# Substitutions in a nanobody against a bAvd-like protein

The nanobody covers a mostly helical surface of a bAvd-like domain-containing protein from Hyphomicrobiales, where aromatic and aliphatic side chains lie among acidic and other polar ones.

Target sequence: MTRDEFVNPQDLAIVEKFEKAVAYLYPIFQRCPRSHSVLRDRLIGLLFDQVGFLYQAAKSKQASKLYAADANLATLRFWLRFASSPDLKFLSHHQHKVALRHIAEAGSMLGQWIKSAKGNGRSGS

Starting nanobody: QVQLQESGGGLVQPGGSLRLSCAASGSDSIINLMGWYRQAPGKQRELVAAILIAGTTIYADSVKGRFTISRDNAKNTVYLQMNSLKPEDTAVYYCTARIFGSTRQYWGQGTQVTVSS

The predicted pose of the binder on its target:
Amino acid sequence: MTRDEFVNPQDLAIVEKFEKAVAYLYPIFQRCPRSHSVLRDRLIGLLFDQVGFLYQAAKSKQASKLYAADANLATLRFWLRFASSPDLKFLSHHQHKVALRHIAEAGSMLGQWIKSAKGNGRSGS
Amino acid sequence: QVQLQESGGGLVQPGGSLRLSCAASGSDSIINLMGWYRQAPGKQRELVAAILIAGTTIYADSVKGRFTISRDNAKNTVYLQMNSLKPEDTAVYYCTARIFGSTRQYWGQGTQVTVSS
């Protein structure tokens, strides 16, 4: 089999890593009380959009798609921290830590891609 | 506009099997999630199984080990193999999808699964 037949499997590794965070969080959000349905729906949206941003970045190899994926990830981290705040307790402290661990793996890979794109100089940014 | 077309529902005896299919059409956008929810009479719609674009699966505890979800990204089609069916699995099964760039969750019309002797 040649690699010319499909997208580079290493590029999809970042999507697989982030999907672990989705698999952890999505069932938790599905069980959340209705009193926080707006926050729940926002978090679910950010989670699934992150999958799409990473997939698109992996497929296109365009620097702009890397930055879009990074921006959404930062937004997701913010709302996860908000969801775990002492005032809300939408996520437990433990759940927040586990989620961040999964996200950190994908985030590290994304950061390395962005660093590589800037190090080439010709991608601008 | 995404359209979801389910097939494969029906009547089956306890212990039997069914395979549900759902094809998505009407969008060139990335389909981040495809999956199945079900709703029994008098109950809320609940997640059965979901599969993400890179292949990660999510199952409700009640179906783990009995149901298998898969997807064919080239055909934008999701499948649910349901084995060891129980009367408690009787419900309308709805295909669902989430599209990159949209905040909406899309739903099919539903297909009836009835497990009865």

Numbering is sequential along each chain, with no antibody scheme. Every verdict on binding comes from a prediction, and the structures too are computed, not measured. Each variant is made from and compared with the running best, initially the starting nanobody.

## Alanine 54 to phenylalanine

Q: In the binder's CDR2, Ala54 rests against target Val15 and Glu16, and its backbone hydrogen-bonds to Glu19. What does phenylalanine do here?

A: It is predicted to impair binding, so alanine stays. The ring reaches target Leu12, Val15, Glu19 and Tyr55, but binder Thr56 loses its backbone bond to Glu19. The added bulk probably displaces the loop.

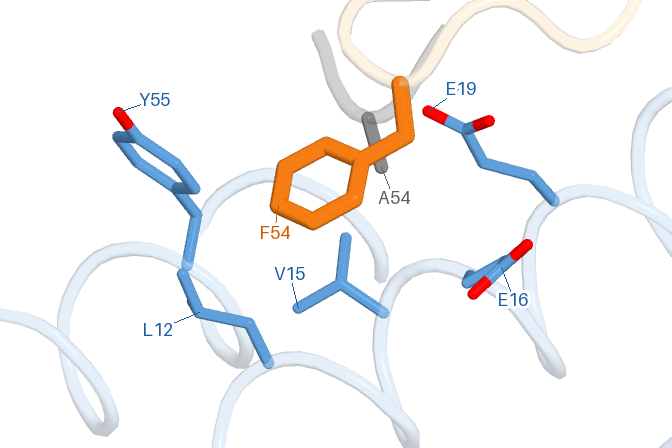
Alanine 54 (gray) to phenylalanine (orange), with target Leu12, Val15, Glu16, Glu19 and Tyr55 in blue. Dashes in these pictures mark polar contacts in a single prediction; the text goes by what most predictions agree on, which may be fewer bonds.

## Isoleucine 53 to asparagine

Q: Binder Ile53, in CDR2, touches target Tyr55 and bonds through its backbone to Glu19. How does asparagine compare?

A: The substitution is predicted to be deleterious and is dropped. The backbone bond survives, but the Tyr55 contact disappears, and binder Ala54 leaves target Val15. A small amide likely cannot replace hydrocarbon against the ring.

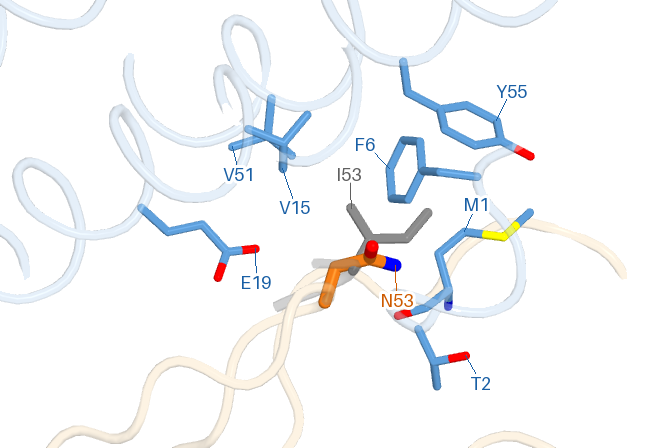
Isoleucine 53 to asparagine, with target residues including Val15, Glu19 and Tyr55.

## Arginine 98 to histidine

Q: In the binder's CDR3, Arg98 lies against target Phe48. What follows when it becomes histidine?

A: Histidine is predicted to improve binding, and this variant becomes the running best. His98 keeps the Phe48 contact while touching and hydrogen-bonding to target Tyr26. Elsewhere, binder Ala54 gains contact with target Glu19, and binder Leu52 leaves Phe48. A compact, polar ring seems well suited to engaging both aromatics.

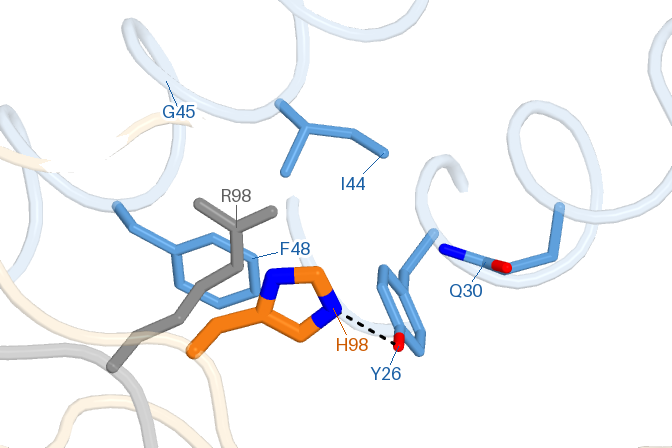
Arginine 98 to histidine, with target residues including Tyr26 and Phe48.

## Histidine 98 to asparagine

Q: Binder His98 contacts target Phe48 and Tyr26, hydrogen-bonding to the latter. What is the effect of asparagine?

A: It is expected to reduce affinity sharply, so histidine remains. Asn98 touches only Phe48, and a new bond from binder Asn32 to the backbone of target Gly52 does not compensate. The amide is probably too short to engage Tyr26.

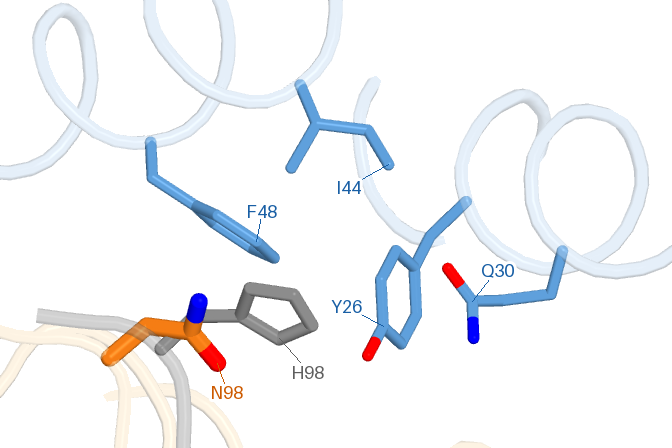
Histidine 98 to asparagine, with target Tyr26, Gln30, Ile44 and Phe48.

## Alanine 54 to tyrosine

Q: Binder Ala54 now sits against target Val15, Glu16 and Glu19. How does tyrosine fare?

A: The variant is computed to be strongly unfavorable and is discarded. Tyr54 keeps those contacts and adds target Phe6 and Leu12, so the contacts alone do not explain the loss. Together with the phenylalanine result, it suggests that a large ring fits here only with strain.

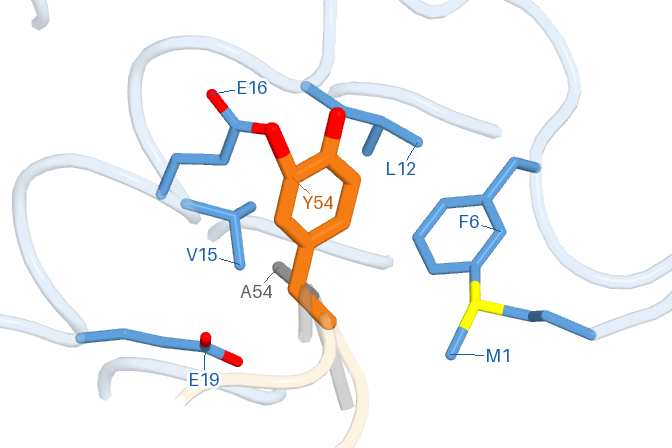
Alanine 54 to tyrosine, with target residues including Phe6, Leu12, Val15 and Glu19.

## Serine 102 to threonine

Q: Ser102, in the binder's CDR3, makes no lasting target contact. What does threonine change?

A: The substitution is predicted to be neutral, and serine stays. Thr102 only grazes target Asp49, probably too lightly to matter.

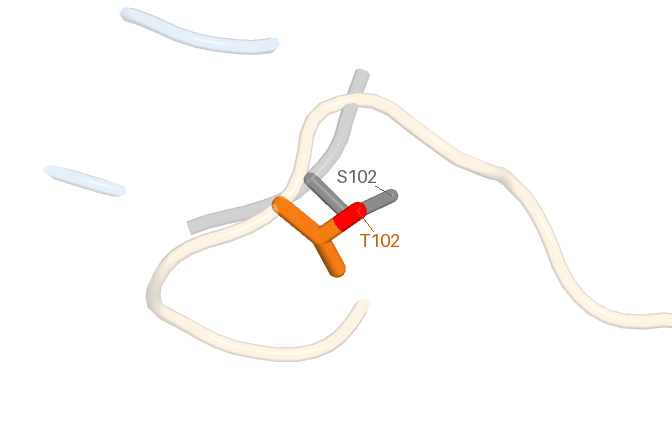
Serine 102 to threonine, with no target residue near enough to draw.

## Threonine 56 to arginine

Q: Binder Thr56, in CDR2, touches target Glu19 and hydrogen-bonds to it through both backbone and side chain. What happens with arginine?

A: Predicted binding is about the same, so threonine is kept. The side-chain bond goes, but binder Gly55 gains a backbone bond to Glu19. Arg56 also reaches target Ala23 and the like-charged Lys20. These gains and costs may cancel.

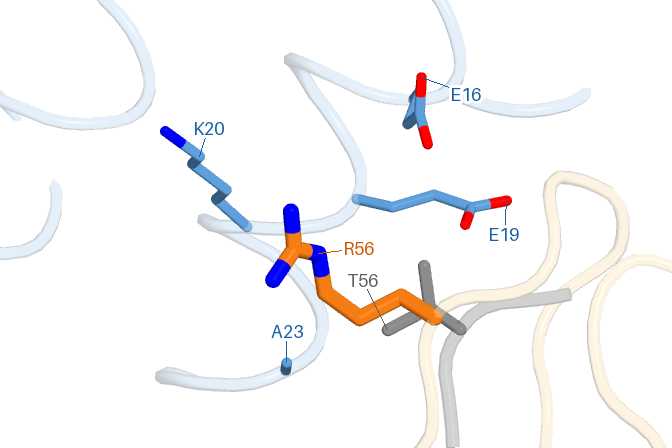
Threonine 56 to arginine, with target Glu16, Glu19, Lys20 and Ala23.

## Asparagine 32 to leucine

Q: In the binder's CDR1, Asn32 touches target Phe48 and Val51 and hydrogen-bonds to the Phe48 backbone. How does leucine compare?

A: Leucine is expected to enhance affinity and joins His98 in the running best. It gives up the hydrogen bond but covers target Phe48, Val51 and Gly52. This nonpolar patch likely suits hydrocarbon better than an amide, which must shed water to be buried.

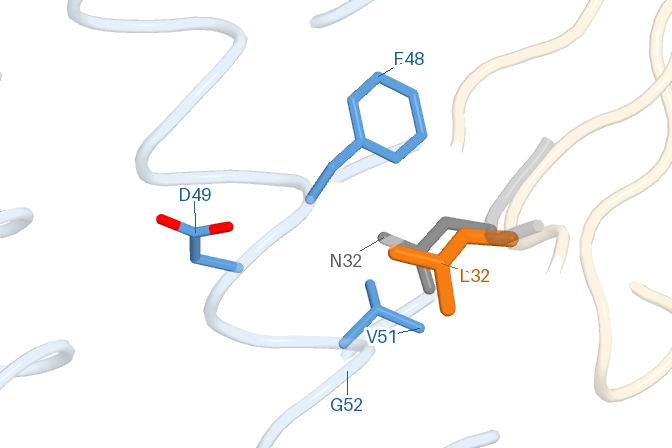
Asparagine 32 to leucine, with target Phe48, Asp49, Val51 and Gly52.

## Threonine 56 to lysine

Q: Binder Thr56 still holds target Glu19 by backbone and side chain. What does lysine do?

A: Its computed effect is neutral, and the running best stands. Lys56 reaches target Ala23 and forms no salt bridge with Glu19. As with arginine, a new backbone bond from binder Gly55 to Glu19 may offset the lost hydroxyl bond.

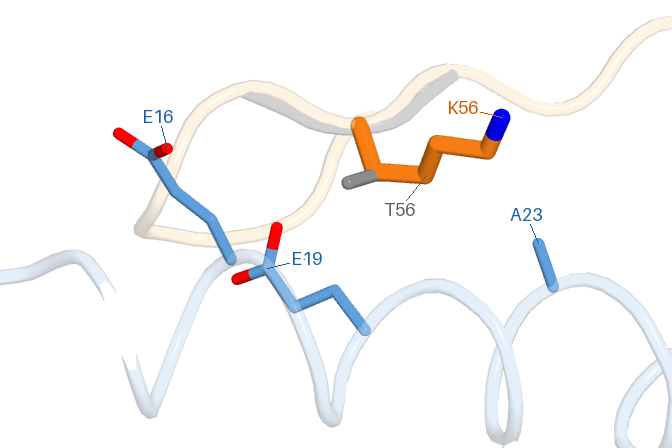
Threonine 56 to lysine, with target Glu16, Glu19 and Ala23.

## Leucine 33 to glutamine

Q: Binder Leu33, in CDR1, lies against target Tyr26 and Phe48. What follows from glutamine?

A: It is predicted to weaken binding greatly, so leucine stays. Gln33 touches only Phe48, the nanobody shifts on the target, and binder His98 loses its hydrogen bond to Tyr26. Leucine probably both covers the rings and helps keep His98 in position.

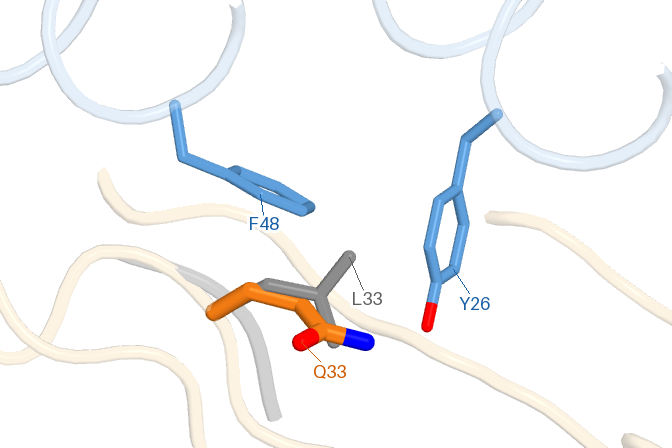
Leucine 33 to glutamine, with target Tyr26 and Phe48.

## Isoleucine 30 to glutamine

Q: Ile30, in the binder's CDR1, contacts target Tyr55 and Gln56. How does glutamine fare here?

A: Affinity is expected to hold about level, and isoleucine is retained. The glutamine still touches Tyr55 and hydrogen-bonds to Gln56, apparently an even trade for the packing it replaces.

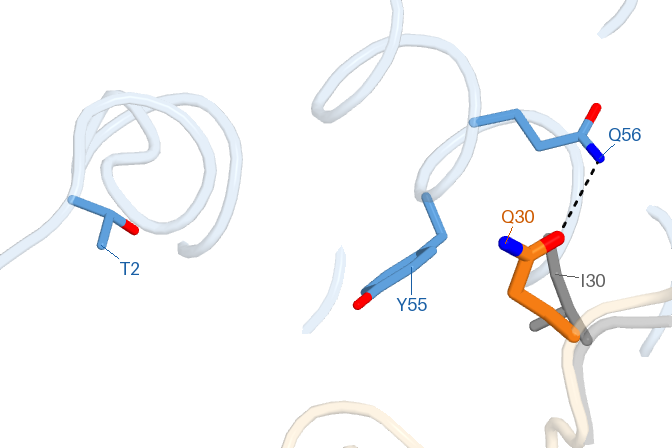
Isoleucine 30 to glutamine, with target Thr2, Tyr55 and Gln56.

## Leucine 32 to isoleucine

Q: Binder Leu32 covers target Phe48, Val51 and Gly52. What does its isomer, isoleucine, do?

A: This variant is predicted to be neutral and is not carried forward. Ile32 loses Gly52, while binder Leu52 regains target Phe48. Nonpolar character seems to matter more here than the exact branching.

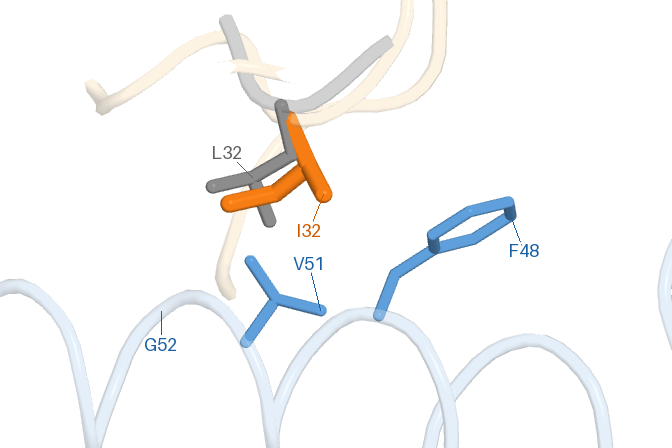
Leucine 32 to isoleucine, with target Phe48, Val51 and Gly52.

## Phenylalanine 100 to valine

Q: In the binder's CDR3, Phe100 spans target Asp49, Gly52, Phe53 and Gln56. What is the effect of valine?

A: Little change in binding is predicted, and phenylalanine stays. Val100 merely brushes Gly52 and Gln56. The contacts do not explain why losing the ring costs so little.

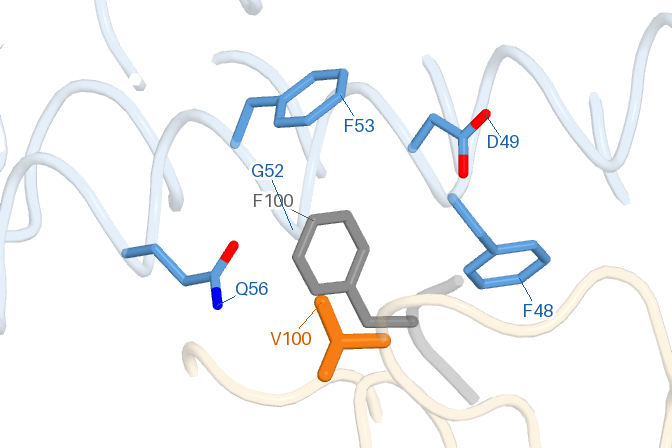
Phenylalanine 100 to valine, with target Phe48, Asp49, Gly52, Phe53 and Gln56.

## Glycine 101 to aspartate

Q: Binder Gly101, in CDR3, makes glancing contact with target Asp49. How does aspartate compare?

A: The substitution is computed to be neutral, leaving glycine in place. Asp101 brings a like charge near Asp49, but water may screen the repulsion.

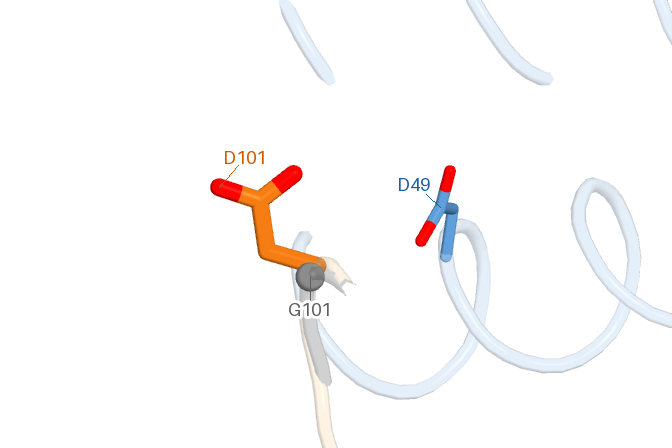
Glycine 101 to aspartate, with target Asp49.

## Leucine 52 to valine

Q: Binder Leu52, in CDR2, rests on target Glu19 and Val22. What happens with valine?

A: Expected affinity is much the same, and leucine is kept. The shorter side chain retains Glu19 but loses Val22, suggesting that the latter contact contributes little.

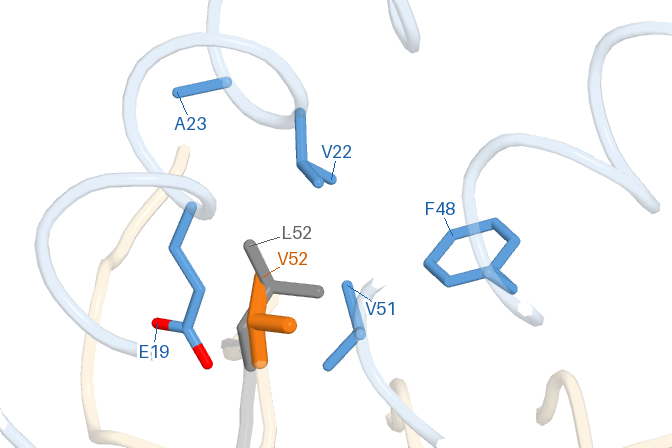
Leucine 52 to valine, with target residues including Glu19, Val22 and Phe48.

## Serine 29 to aspartate

Q: Ser29, in the binder's CDR1, has no persistent target contact. What does aspartate change?

A: It is predicted to be neutral and is not adopted. Asp29 also makes no lasting contact, so its charge probably faces solvent.

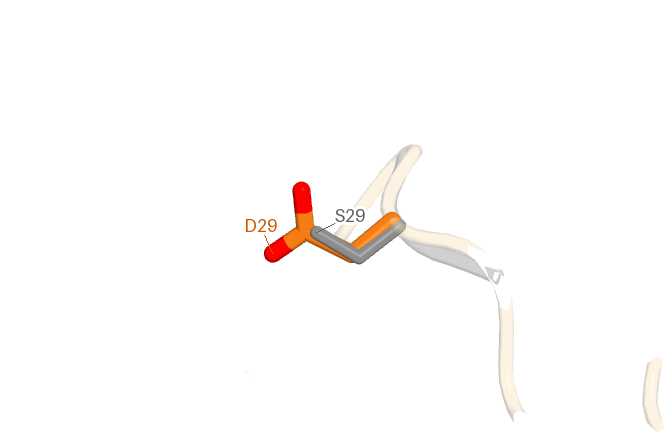
Serine 29 to aspartate, with no target residue near enough to draw.

## The design with arginine 98 to histidine and asparagine 32 to leucine

The overall best carries these two substitutions, which together are predicted to strengthen binding greatly over the start, with a confidently modelled interface.

Final sequence: QVQLQESGGGLVQPGGSLRLSCAASGSDSIILLMGWYRQAPGKQRELVAAILIAGTTIYADSVKGRFTISRDNAKNTVYLQMNSLKPEDTAVYYCTAHIFGSTRQYWGQGTQVTVSS

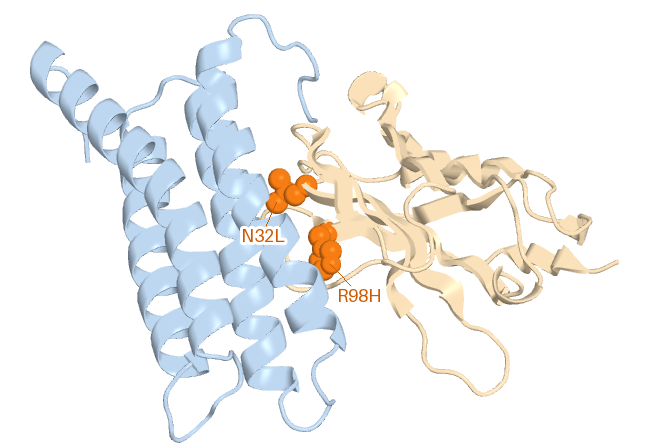
The final complex, with the target pale blue, the binder pale orange and the substituted side chains as orange spheres.

## What this target wants from a binder

The predictions favor a close fit around target Tyr26 and Phe48. At binder position 98, histidine engages both rings and outperforms arginine and asparagine. Position 33 favors nonpolar leucine over glutamine, and position 32 favors leucine or isoleucine against target Phe48 and Val51. Binder framework Tyr37 and Leu47 also contact Tyr26, though their contributions are untested.

Around target Glu19, the models favor backbone hydrogen bonds from CDR2, with a small residue at binder position 54 and a hydrophobic one at 53 against target Tyr55. Binder positions 29, 30, 52, 56 and 100 to 102 tolerate the substitutions tried, without predicted gain.

The predictions argue against aromatic rings at binder position 54 and against the amides tried at 33, 53 and 98. They also caution against judging a side chain by how much it touches: tyrosine at 54 adds contacts yet is computed to be strongly unfavorable, while valine at 100 sheds them at little predicted cost.